# Nanobody variants against the regulatory protein GemA

A tryptophan on a helix of the regulatory protein GemA stood out at this site, offering a nanobody both a broad aromatic face and a hydrogen-bond donor.

Target sequence: MSLRAVNLAKIHIAKAQLGMDDDTYRALLARVAGVRSAKDLGPRQIDQVLVELQRLGWKPKSNRQGRATPKVPQNRQTVLRKITALLASAHRPWSYADHMARRMFQVERVEWLDDSQLYRLMQALIIDRSRHGQV

Starting nanobody (VHH): EVKLVESGGGLVQPGGSLRLSCAASGRTFRSSRVGWYRQTPGKQRDLVAGIFTGGNAIYGDSVKGRFTISRDNTKNTVYLQMNSLKPEDTAVYYCAALTKPGGSLILRIYWGQGTQVTVSS

Predicted starting complex, target first:
């Protein structure tokens, strides 16, 4: 499933979870993005709609809510910022990275990986962004 | 199994200092990664400082330069020296250790009970 299709599905899930009727939903699309249908949203507009739905009370699935970006030594901050960006662009929570660290390196938390492990986790997320499955 | 007991919390004025101690039990202390997290009401526990097994330390951006983590393997104790304290440092501080419980292949996090630090004028 493409990133676009995943993000559009999130919009429909959020509409349903907020109990939003079609008229209110259409008004939201018009107000935020100037369109009448979600199929006409560009990538930035999809993000804007998801942010607005959260402002209205939608709580996306918990993994991003579970914890903030961990603190790392300065030489690792570039890698950590890239990991954060990769997770955010894929709409994945930080716990996704923790699950990868547990599976790949047997460490429960990303902030406790060493420099080599952290770099390899970043590389796995870059590969995961491709059309094929995940590591 | 590991037990962690924090001490040294309390009330202090802005600009003051406190030293937190965390006594660890268990034969794996020397091989563990240990650190301090803090939590304010309604928020998650955030890493404040940590020491890896090899001795290097990491610090959260808001405490870097003010806080110093250290460990004494002969006393099985980790310390957090907190200087130039600010009201924003008010939180419950938790000692944390990553270690492998009885035969586990995974470094798992263990928590102490927490100690309150209040910075107020």
């Amino acid at each position: 499933m493409s990133l676009r299709a995943v993000n559009l599905a999130k919009i429909h899930i959020a509409k349903a979870q907020l109990g939003m009727d079609d008229d209110t939903y259409r008004a939201l699309l018009a107000r935020v993005a100037g369109v009448r249908s979600a199929k006409d949203l560009g990538p930035r507009q999809i993000d804007q709609v998801l942010v607005e739905l959260q402002r209205l009370g939608w709580k996306p699935k918990s993994n991003r809510q579970g914890r903030a970006t961990p603190k790392v030594p300065q030489n690792r901050q570039t890698v950590l910022r890239k990991i954060t960006a990769l997770l955010a662009s894929a709409h994945r929570p930080w716990s996704y990275a923790d699950h990868m660290a547990r599976r790949m390196f047997q460490v429960e938390r990303v902030e406790w990986l060493d420099d080599s492990q952290l770099y390899r986790l970043m590389q796995a997320l870059i590969i995961d962004r491709s059309r094929h499955g995940q590591v | 199994e590991v037990k962690l007991v924090e001490s040294g919390g309390g009330l202090v004025q802005p600009g003051g200092s406190l030293r937190l101690s965390c006594a660890a039990s268990g034969r794996t202390f020397r091989s563990s990664r240990v650190g301090w997290y803090r939590q304010t009401p309604g928020k998650q526990r955030d890493l404040v400082a940590g020491i890896f097994t090899g001795g290097n330390a990491i610090y959260g951006d808001s405490v870097k330069g003010r806080f110093t983590i250290s460990r004494d393997n002969t006393k099985n104790t980790v310390y957090l020296q907190m200087n130039s304290l600010k009201p924003e440092d008010t939180a419950v501080y938790y000692c944390a250790a990553l270690t492998k419980p009885g035969g586990s292949l995974i470094l798992r996090i263990y928590w102490g009970q927490g100690t309150q630090v209040t910075v107020s004028s």

Every structure here was predicted, and every verdict on binding was drawn from those predictions without any measurement. Residues are numbered sequentially along each chain, not by an antibody scheme.

In the starting complex, that tryptophan, target W112, was surrounded by binder R33, Y37, L47, F52 and L98. Nearby, the binder's CDR3 made backbone hydrogen bonds to the target loop carrying Q106 and E108. Each step was compared with the parent sequence, meaning the best design up to that point.

## 1. Y59->Q

The CDR2 mutation Y59->Q made the nanobody more likely to bind, by the model. The tyrosine had only grazed target V72, and the glutamine only grazed target R109, so direct contacts explained little. However, the pose shifted, and binder R108 no longer lay close to target R102, which may have relieved repulsion between the positive charges. Q59 was carried forward in the new parent sequence.

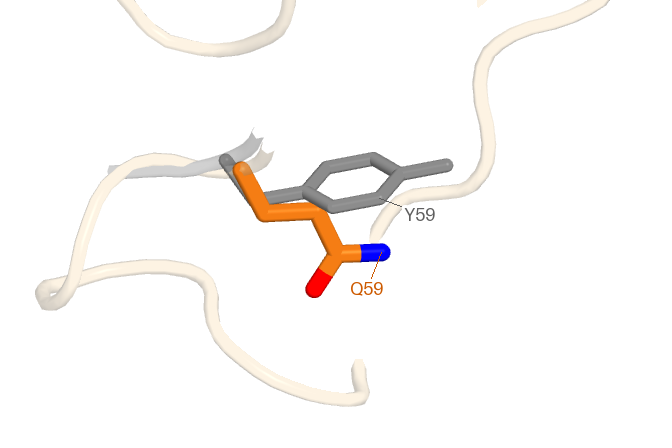
Binder Y59->Q, with the old side chain in gray and the new in orange; target residues, blue in the close-ups, were too distant to be drawn here. These views use one predicted model apiece and draw its polar contacts as dashes; the description keeps to bonds found in a majority of the models.

## 2. G35->Y

With G35->Y in CDR1, the model rated binding far less likely. The glycine had lightly touched target W112, and the tyrosine variant could not be placed on the target with confidence. Glycine has no side chain, so a large ring here probably took up room needed by the tryptophan.

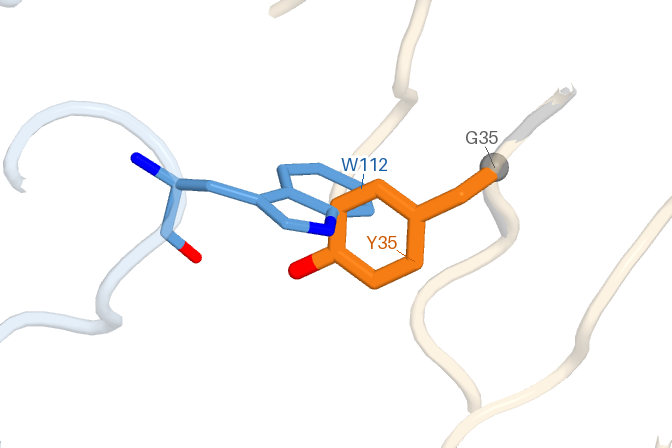
Binder G35->Y beside target W112.

## 3. I58->Y and I109->L

Pairing I58->Y in CDR2 with I109->L in CDR3 gave a variant predicted to be far less likely to bind. Binder I58 had rested against target E111 and W112, while I109 had just brushed target Q106. No reliable pose emerged afterward. Tyrosine may have been too bulky against the helix, but its effect could not be separated from the leucine's.

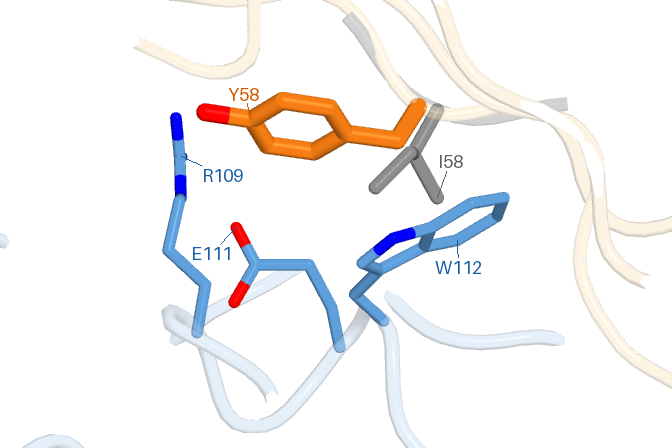
Binder I58->Y with target R109, E111 and W112.

## 4. G35->P and I58->V

Binding became far less likely, by the model, after G35->P in CDR1 and I58->V in CDR2. Both original residues had bordered target W112, with I58 also meeting target E111, and the variant had no dependable placement. Proline restricts the backbone and removes an amide hydrogen, while valine offers less nonpolar surface than isoleucine. Either could have spoiled the fit around the tryptophan.

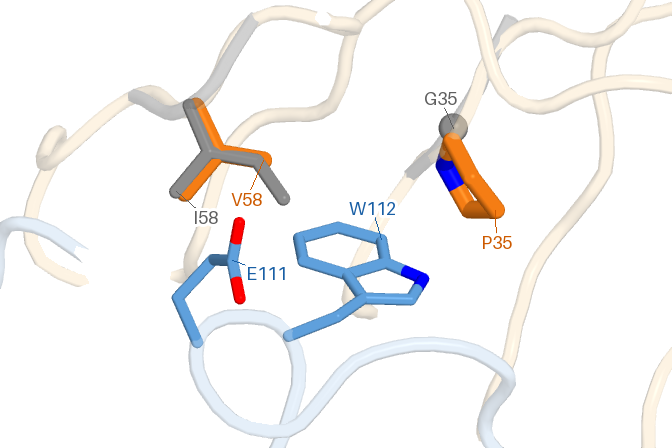
Binder G35->P and I58->V near target E111 and W112.

## 5. R33->M and L107->F

R33->M in CDR1 and L107->F in CDR3 together left the design far less likely to bind in the prediction. Binder R33 had lain against target W112 and D114, forming a salt bridge with D114 and hydrogen bonds to Q117 and the W112 backbone. Binder L107 had skimmed target F105, Q106, V107 and Q117.

The variant's pose was uncertain. Methionine keeps much of arginine's length but lacks its charge and hydrogen-bond donors, a plausible cost, although the larger phenylalanine may also have interfered.

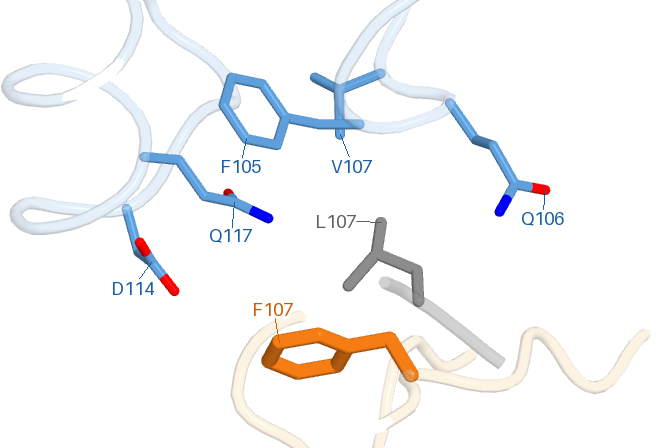
Binder L107->F among target F105, Q106, V107, D114 and Q117.

## 6. R33->V and L107->Y

The same positions received R33->V and L107->Y, and the model judged this pair far less likely to bind than the parent sequence. It found no convincing complex. Valine is short and nonpolar, unable to reproduce arginine's links to target D114 and Q117, and tyrosine again brought a ring to a position beside the target loop. Either mutation could have been responsible.

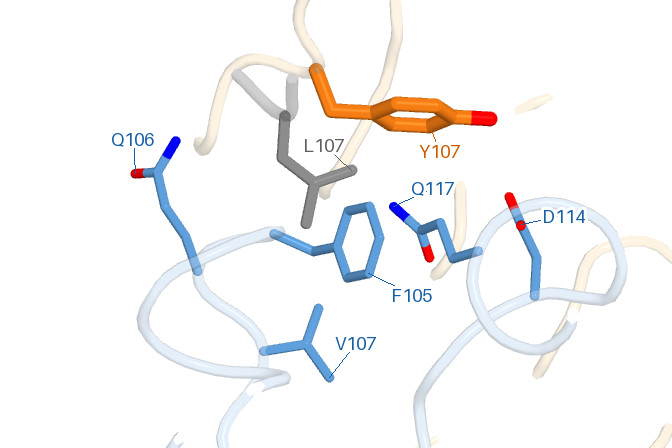
Binder L107->Y shown with target F105, Q106, V107, D114 and Q117.

## 7. G35->L

On its own, G35->L in CDR1 made predicted binding far less likely. Where glycine had sat at the edge of target W112, leucine yielded no trustworthy pose. Leucine often suits an aromatic neighbor, so this result, together with step 2, suggested that the position lacked room for a large side chain of either kind.

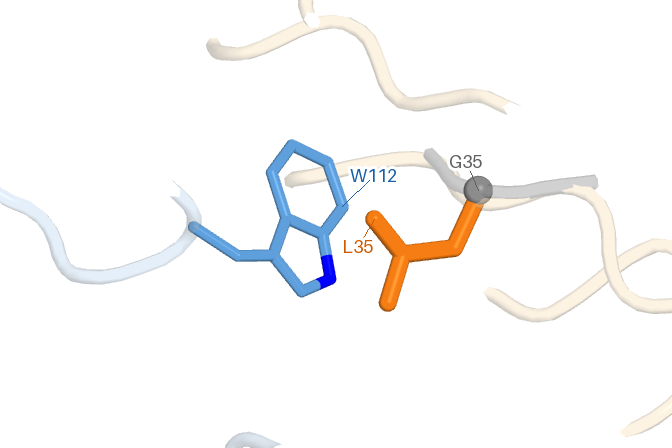
Binder G35->L next to target W112.

## 8. F52->L and L98->I

A variant carrying F52->L in CDR2 and L98->I in CDR3 was far less likely to bind, according to the model. Binder F52 had spread across target R76, W112, L113 and D114, and L98 had pressed against W112. Although both replacements stayed hydrophobic, the complex was no longer well defined. Shape may have mattered, since leucine lacks phenylalanine's flat face and isoleucine branches closer to the backbone than leucine.

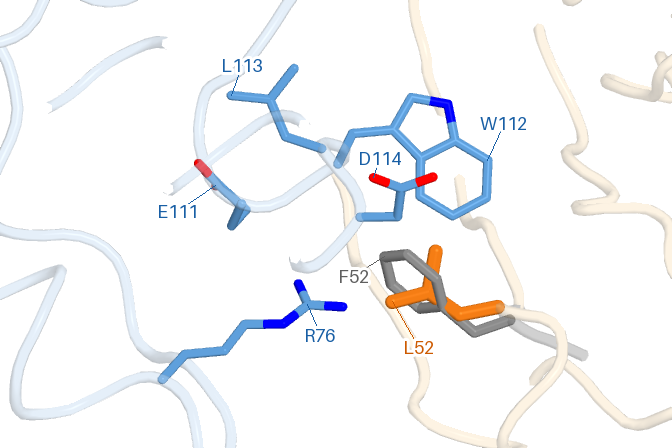
Binder F52->L with target R76, E111, W112, L113 and D114.

## 9. R33->V and I58->H

This step combined R33->V in CDR1 with I58->H in CDR2, and the modelled likelihood of binding fell sharply. The nanobody could not be positioned reliably. Valine removed the charge that had paired with target D114, while histidine put a polar ring where isoleucine had met target E111 and W112. Both mutations altered the tryptophan's surroundings, and their shares of the loss remained unknown.

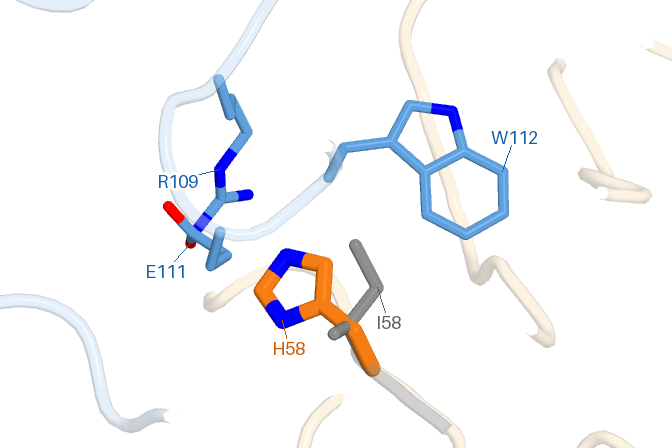
Binder I58->H alongside target R109, E111 and W112.

## 10. F52->R and L107->H

After F52->R in CDR2 and L107->H in CDR3, the design was computed to be far less likely to bind. No clear pose remained. Arginine replaced a ring that had leaned on target R76 and W112, and its charge may have been repelled by R76 despite the nearby target D114. Histidine could also have disturbed leucine's light contacts around target V107.

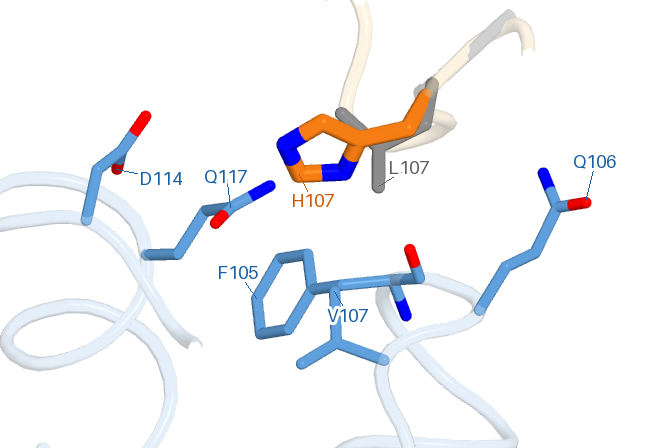
Binder L107->H near target F105, Q106, V107, D114 and Q117.

## 11. R33->F and G35->Y

Two CDR1 mutations, R33->F and G35->Y, made binding far less likely by the model's estimate. Both positions had adjoined target W112, and the added rings produced no credible arrangement around it. G35->Y had been enough for a large loss in step 2, so this result said little about phenylalanine, even though it could not keep the salt bridge to target D114.

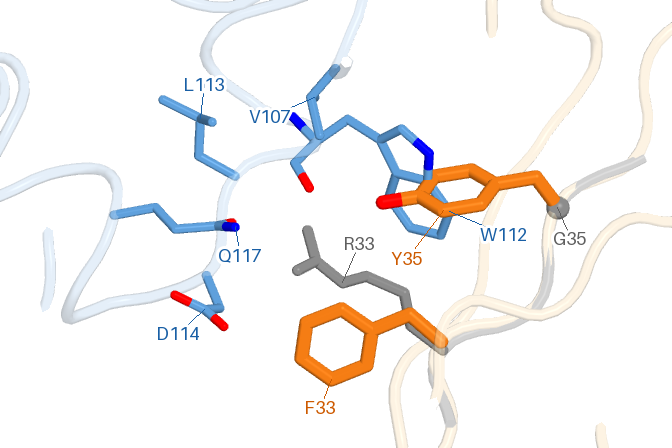
Binder R33->F and G35->Y with target V107, W112, L113, D114 and Q117.

## 12. G35->I and K100->H

G35->I in CDR1 came with K100->H in CDR3, and the model found the result far less likely to bind. Binder K100 had formed a salt bridge with target D114 and a hydrogen bond to S116; the variant's contacts could not be established. Histidine, shorter and mostly neutral, would be a poor substitute in that salt bridge. Yet crowding of target W112 by isoleucine might have sufficed, given steps 2 and 7.

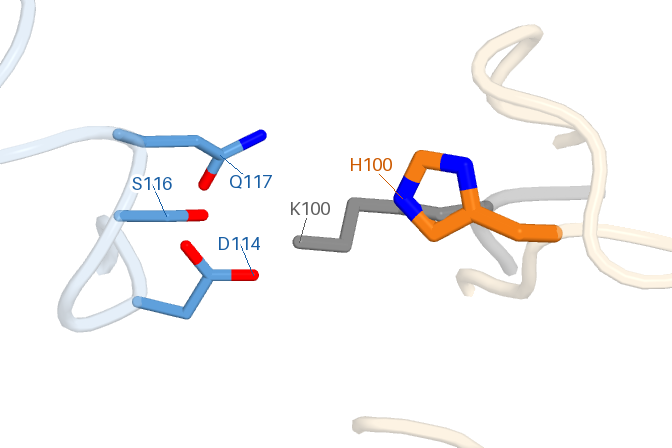
Binder K100->H beside target D114, S116 and Q117.

## 13. R33->F and L105->V

With R33->F in CDR1 and L105->V in CDR3, the predicted chance of binding dropped steeply. Binder L105 had lain along target R120, whose side chain has a nonpolar stretch that the shorter valine might not reach. Phenylalanine, meanwhile, could supply none of R33's polar bonds to target W112, D114 and Q117. The pose was unresolved, and neither mutation was tested alone.

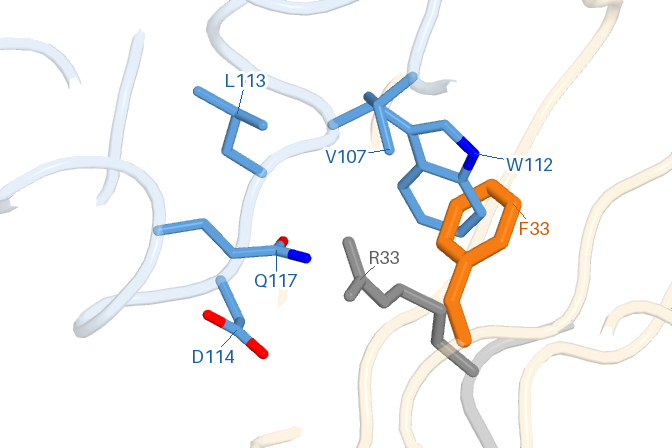
Binder R33->F among target V107, W112, L113, D114 and Q117.

## 14. G50->S and L107->D

Introducing G50->S in CDR2 and L107->D in CDR3 made the nanobody far less likely to bind, as modelled. Like G35, binder G50 had made glancing contact with target W112, so even serine may have crowded it. Aspartate placed a charge near the nonpolar target F105 and V107, where shedding water could be costly. With no settled pose, both explanations stayed tentative.

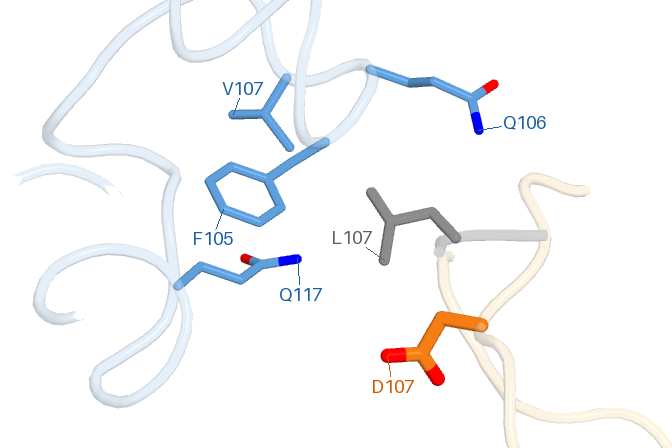
Binder L107->D with target F105, Q106, V107 and Q117.

## 15. F52->I and L105->H

The combination of F52->I in CDR2 and L105->H in CDR3 was less likely to bind, by the model, though the drop was smaller than in the preceding step. Its placement was still unreliable. Isoleucine gave up the aromatic face against target R76 and W112, and histidine replaced a nonpolar contact with target R120. The contacts did not explain the milder loss. The parent sequence remained the one from step 1.

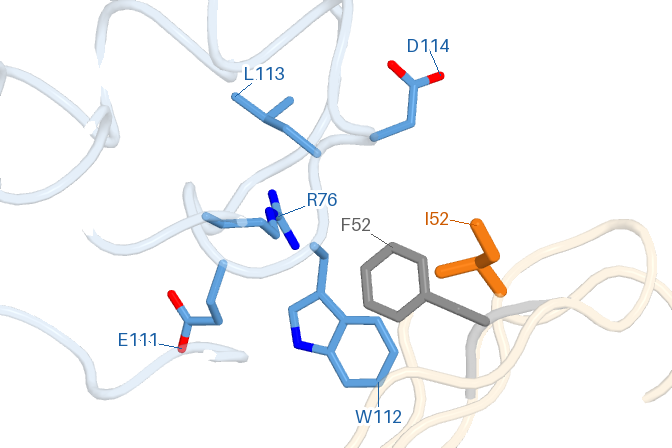
Binder F52->I near target R76, E111, W112, L113 and D114.

## 16. G54->D and I109->R

Pairing G54->D in CDR2 with I109->R in CDR3 gave a variant predicted to be far more likely to bind. Binder G54 had lacked a consistent target contact, whereas D54 lightly touched target N75 and R76. Binder I109 had only brushed target Q106, but the arginine hydrogen-bonded to that residue's backbone and formed a salt bridge with target E108. The pose shifted, and binder framework residue Y37 also settled against E108 and hydrogen-bonded to it.

Each new charge lay near an opposite one, which probably helped. The arginine's contacts were more definite, but neither mutation was isolated. Both entered the parent sequence.

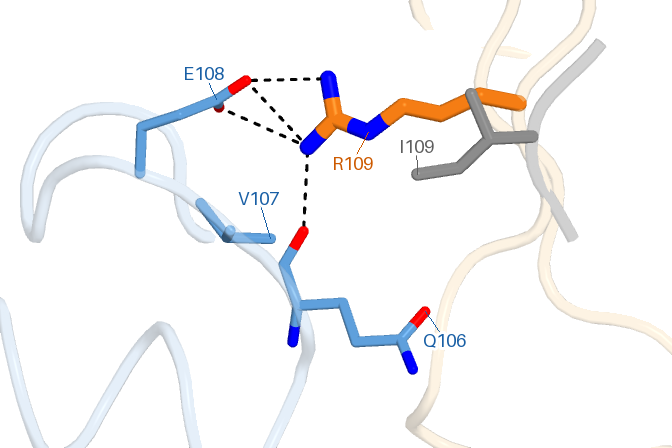
Binder I109->R beside target Q106, V107 and E108.

## 17. N56->S and L107->V

Binding became more likely, by the model, after N56->S in CDR2 and L107->V in CDR3. Serine kept asparagine's contact with target P73 and added a hydrogen bond to target R76. Valine sat against target V107, as leucine had in the updated parent sequence, and its backbone now hydrogen-bonded to the backbone of target F105. Binder L105 also gained contacts with target S116 and Q117.

The smaller side chains may have allowed a closer fit. Valine also favors an extended backbone and, unlike the rings and aspartate tried there earlier, is both compact and nonpolar. The gain could not be assigned to either mutation, and both were kept.

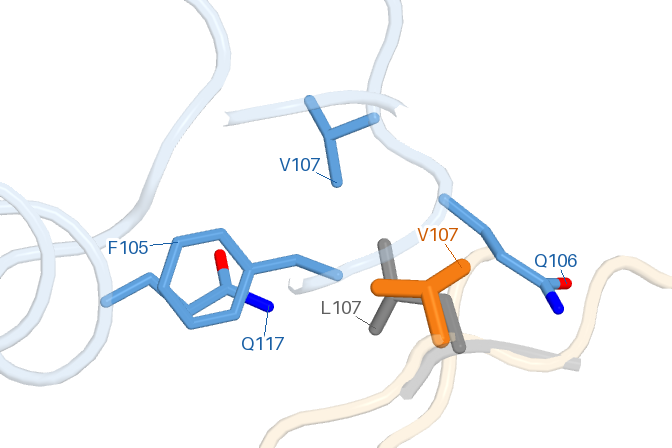
Binder L107->V with target F105, Q106, V107 and Q117.

## The resulting design

The best design came from step 17 and carried G54->D, N56->S, Y59->Q, L107->V and I109->R. By the model, it was far more likely to bind than the starting nanobody, and its interface was predicted with confidence.

Final sequence: EVKLVESGGGLVQPGGSLRLSCAASGRTFRSSRVGWYRQTPGKQRDLVAGIFTDGSAIQGDSVKGRFTISRDNTKNTVYLQMNSLKPEDTAVYYCAALTKPGGSLIVRRYWGQGTQVTVSS

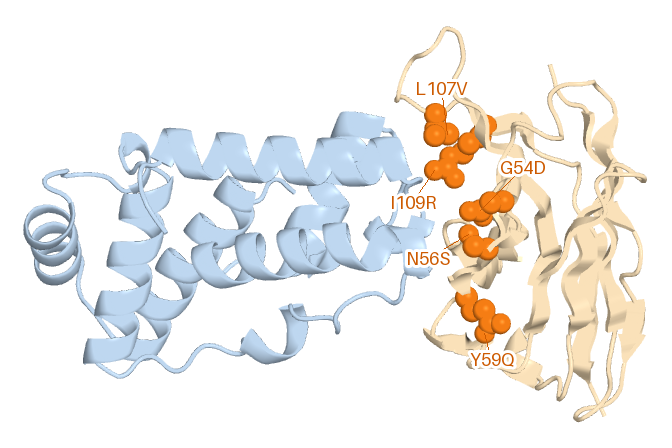
The whole final complex, with GemA in pale blue, the nanobody in pale orange and the side chains that differ from the start as orange spheres.

## What GemA wanted from a binder

The predictions favored a close-fitting pocket for target W112, lined by aromatic F52 and aliphatic L47, I58 and L98 of the binder, with Y37 supplying a hydrogen bond. Glycine at binder position 35, and possibly at 50, appeared to leave the necessary room. Beside the pocket, the long, positive side chains of binder R33 and K100 paired with target D114.

Along the target stretch from F105 to E108, the favored design had a compact nonpolar residue at binder position 107 and an arginine at 109, while binder L105 covered the helix bearing target S116, Q117 and R120. Near target R76, it carried an acidic residue at binder position 54 and a small hydrogen-bonding one at 56.

The clearest thing to avoid was bulk at binder position 35, which single mutations isolated. On the weaker evidence of paired mutations, the predictions also disfavored removing the charge of binder R33 or K100, losing the ring of F52, replacing I58 or L105, and putting a ring or a negative charge at binder position 107.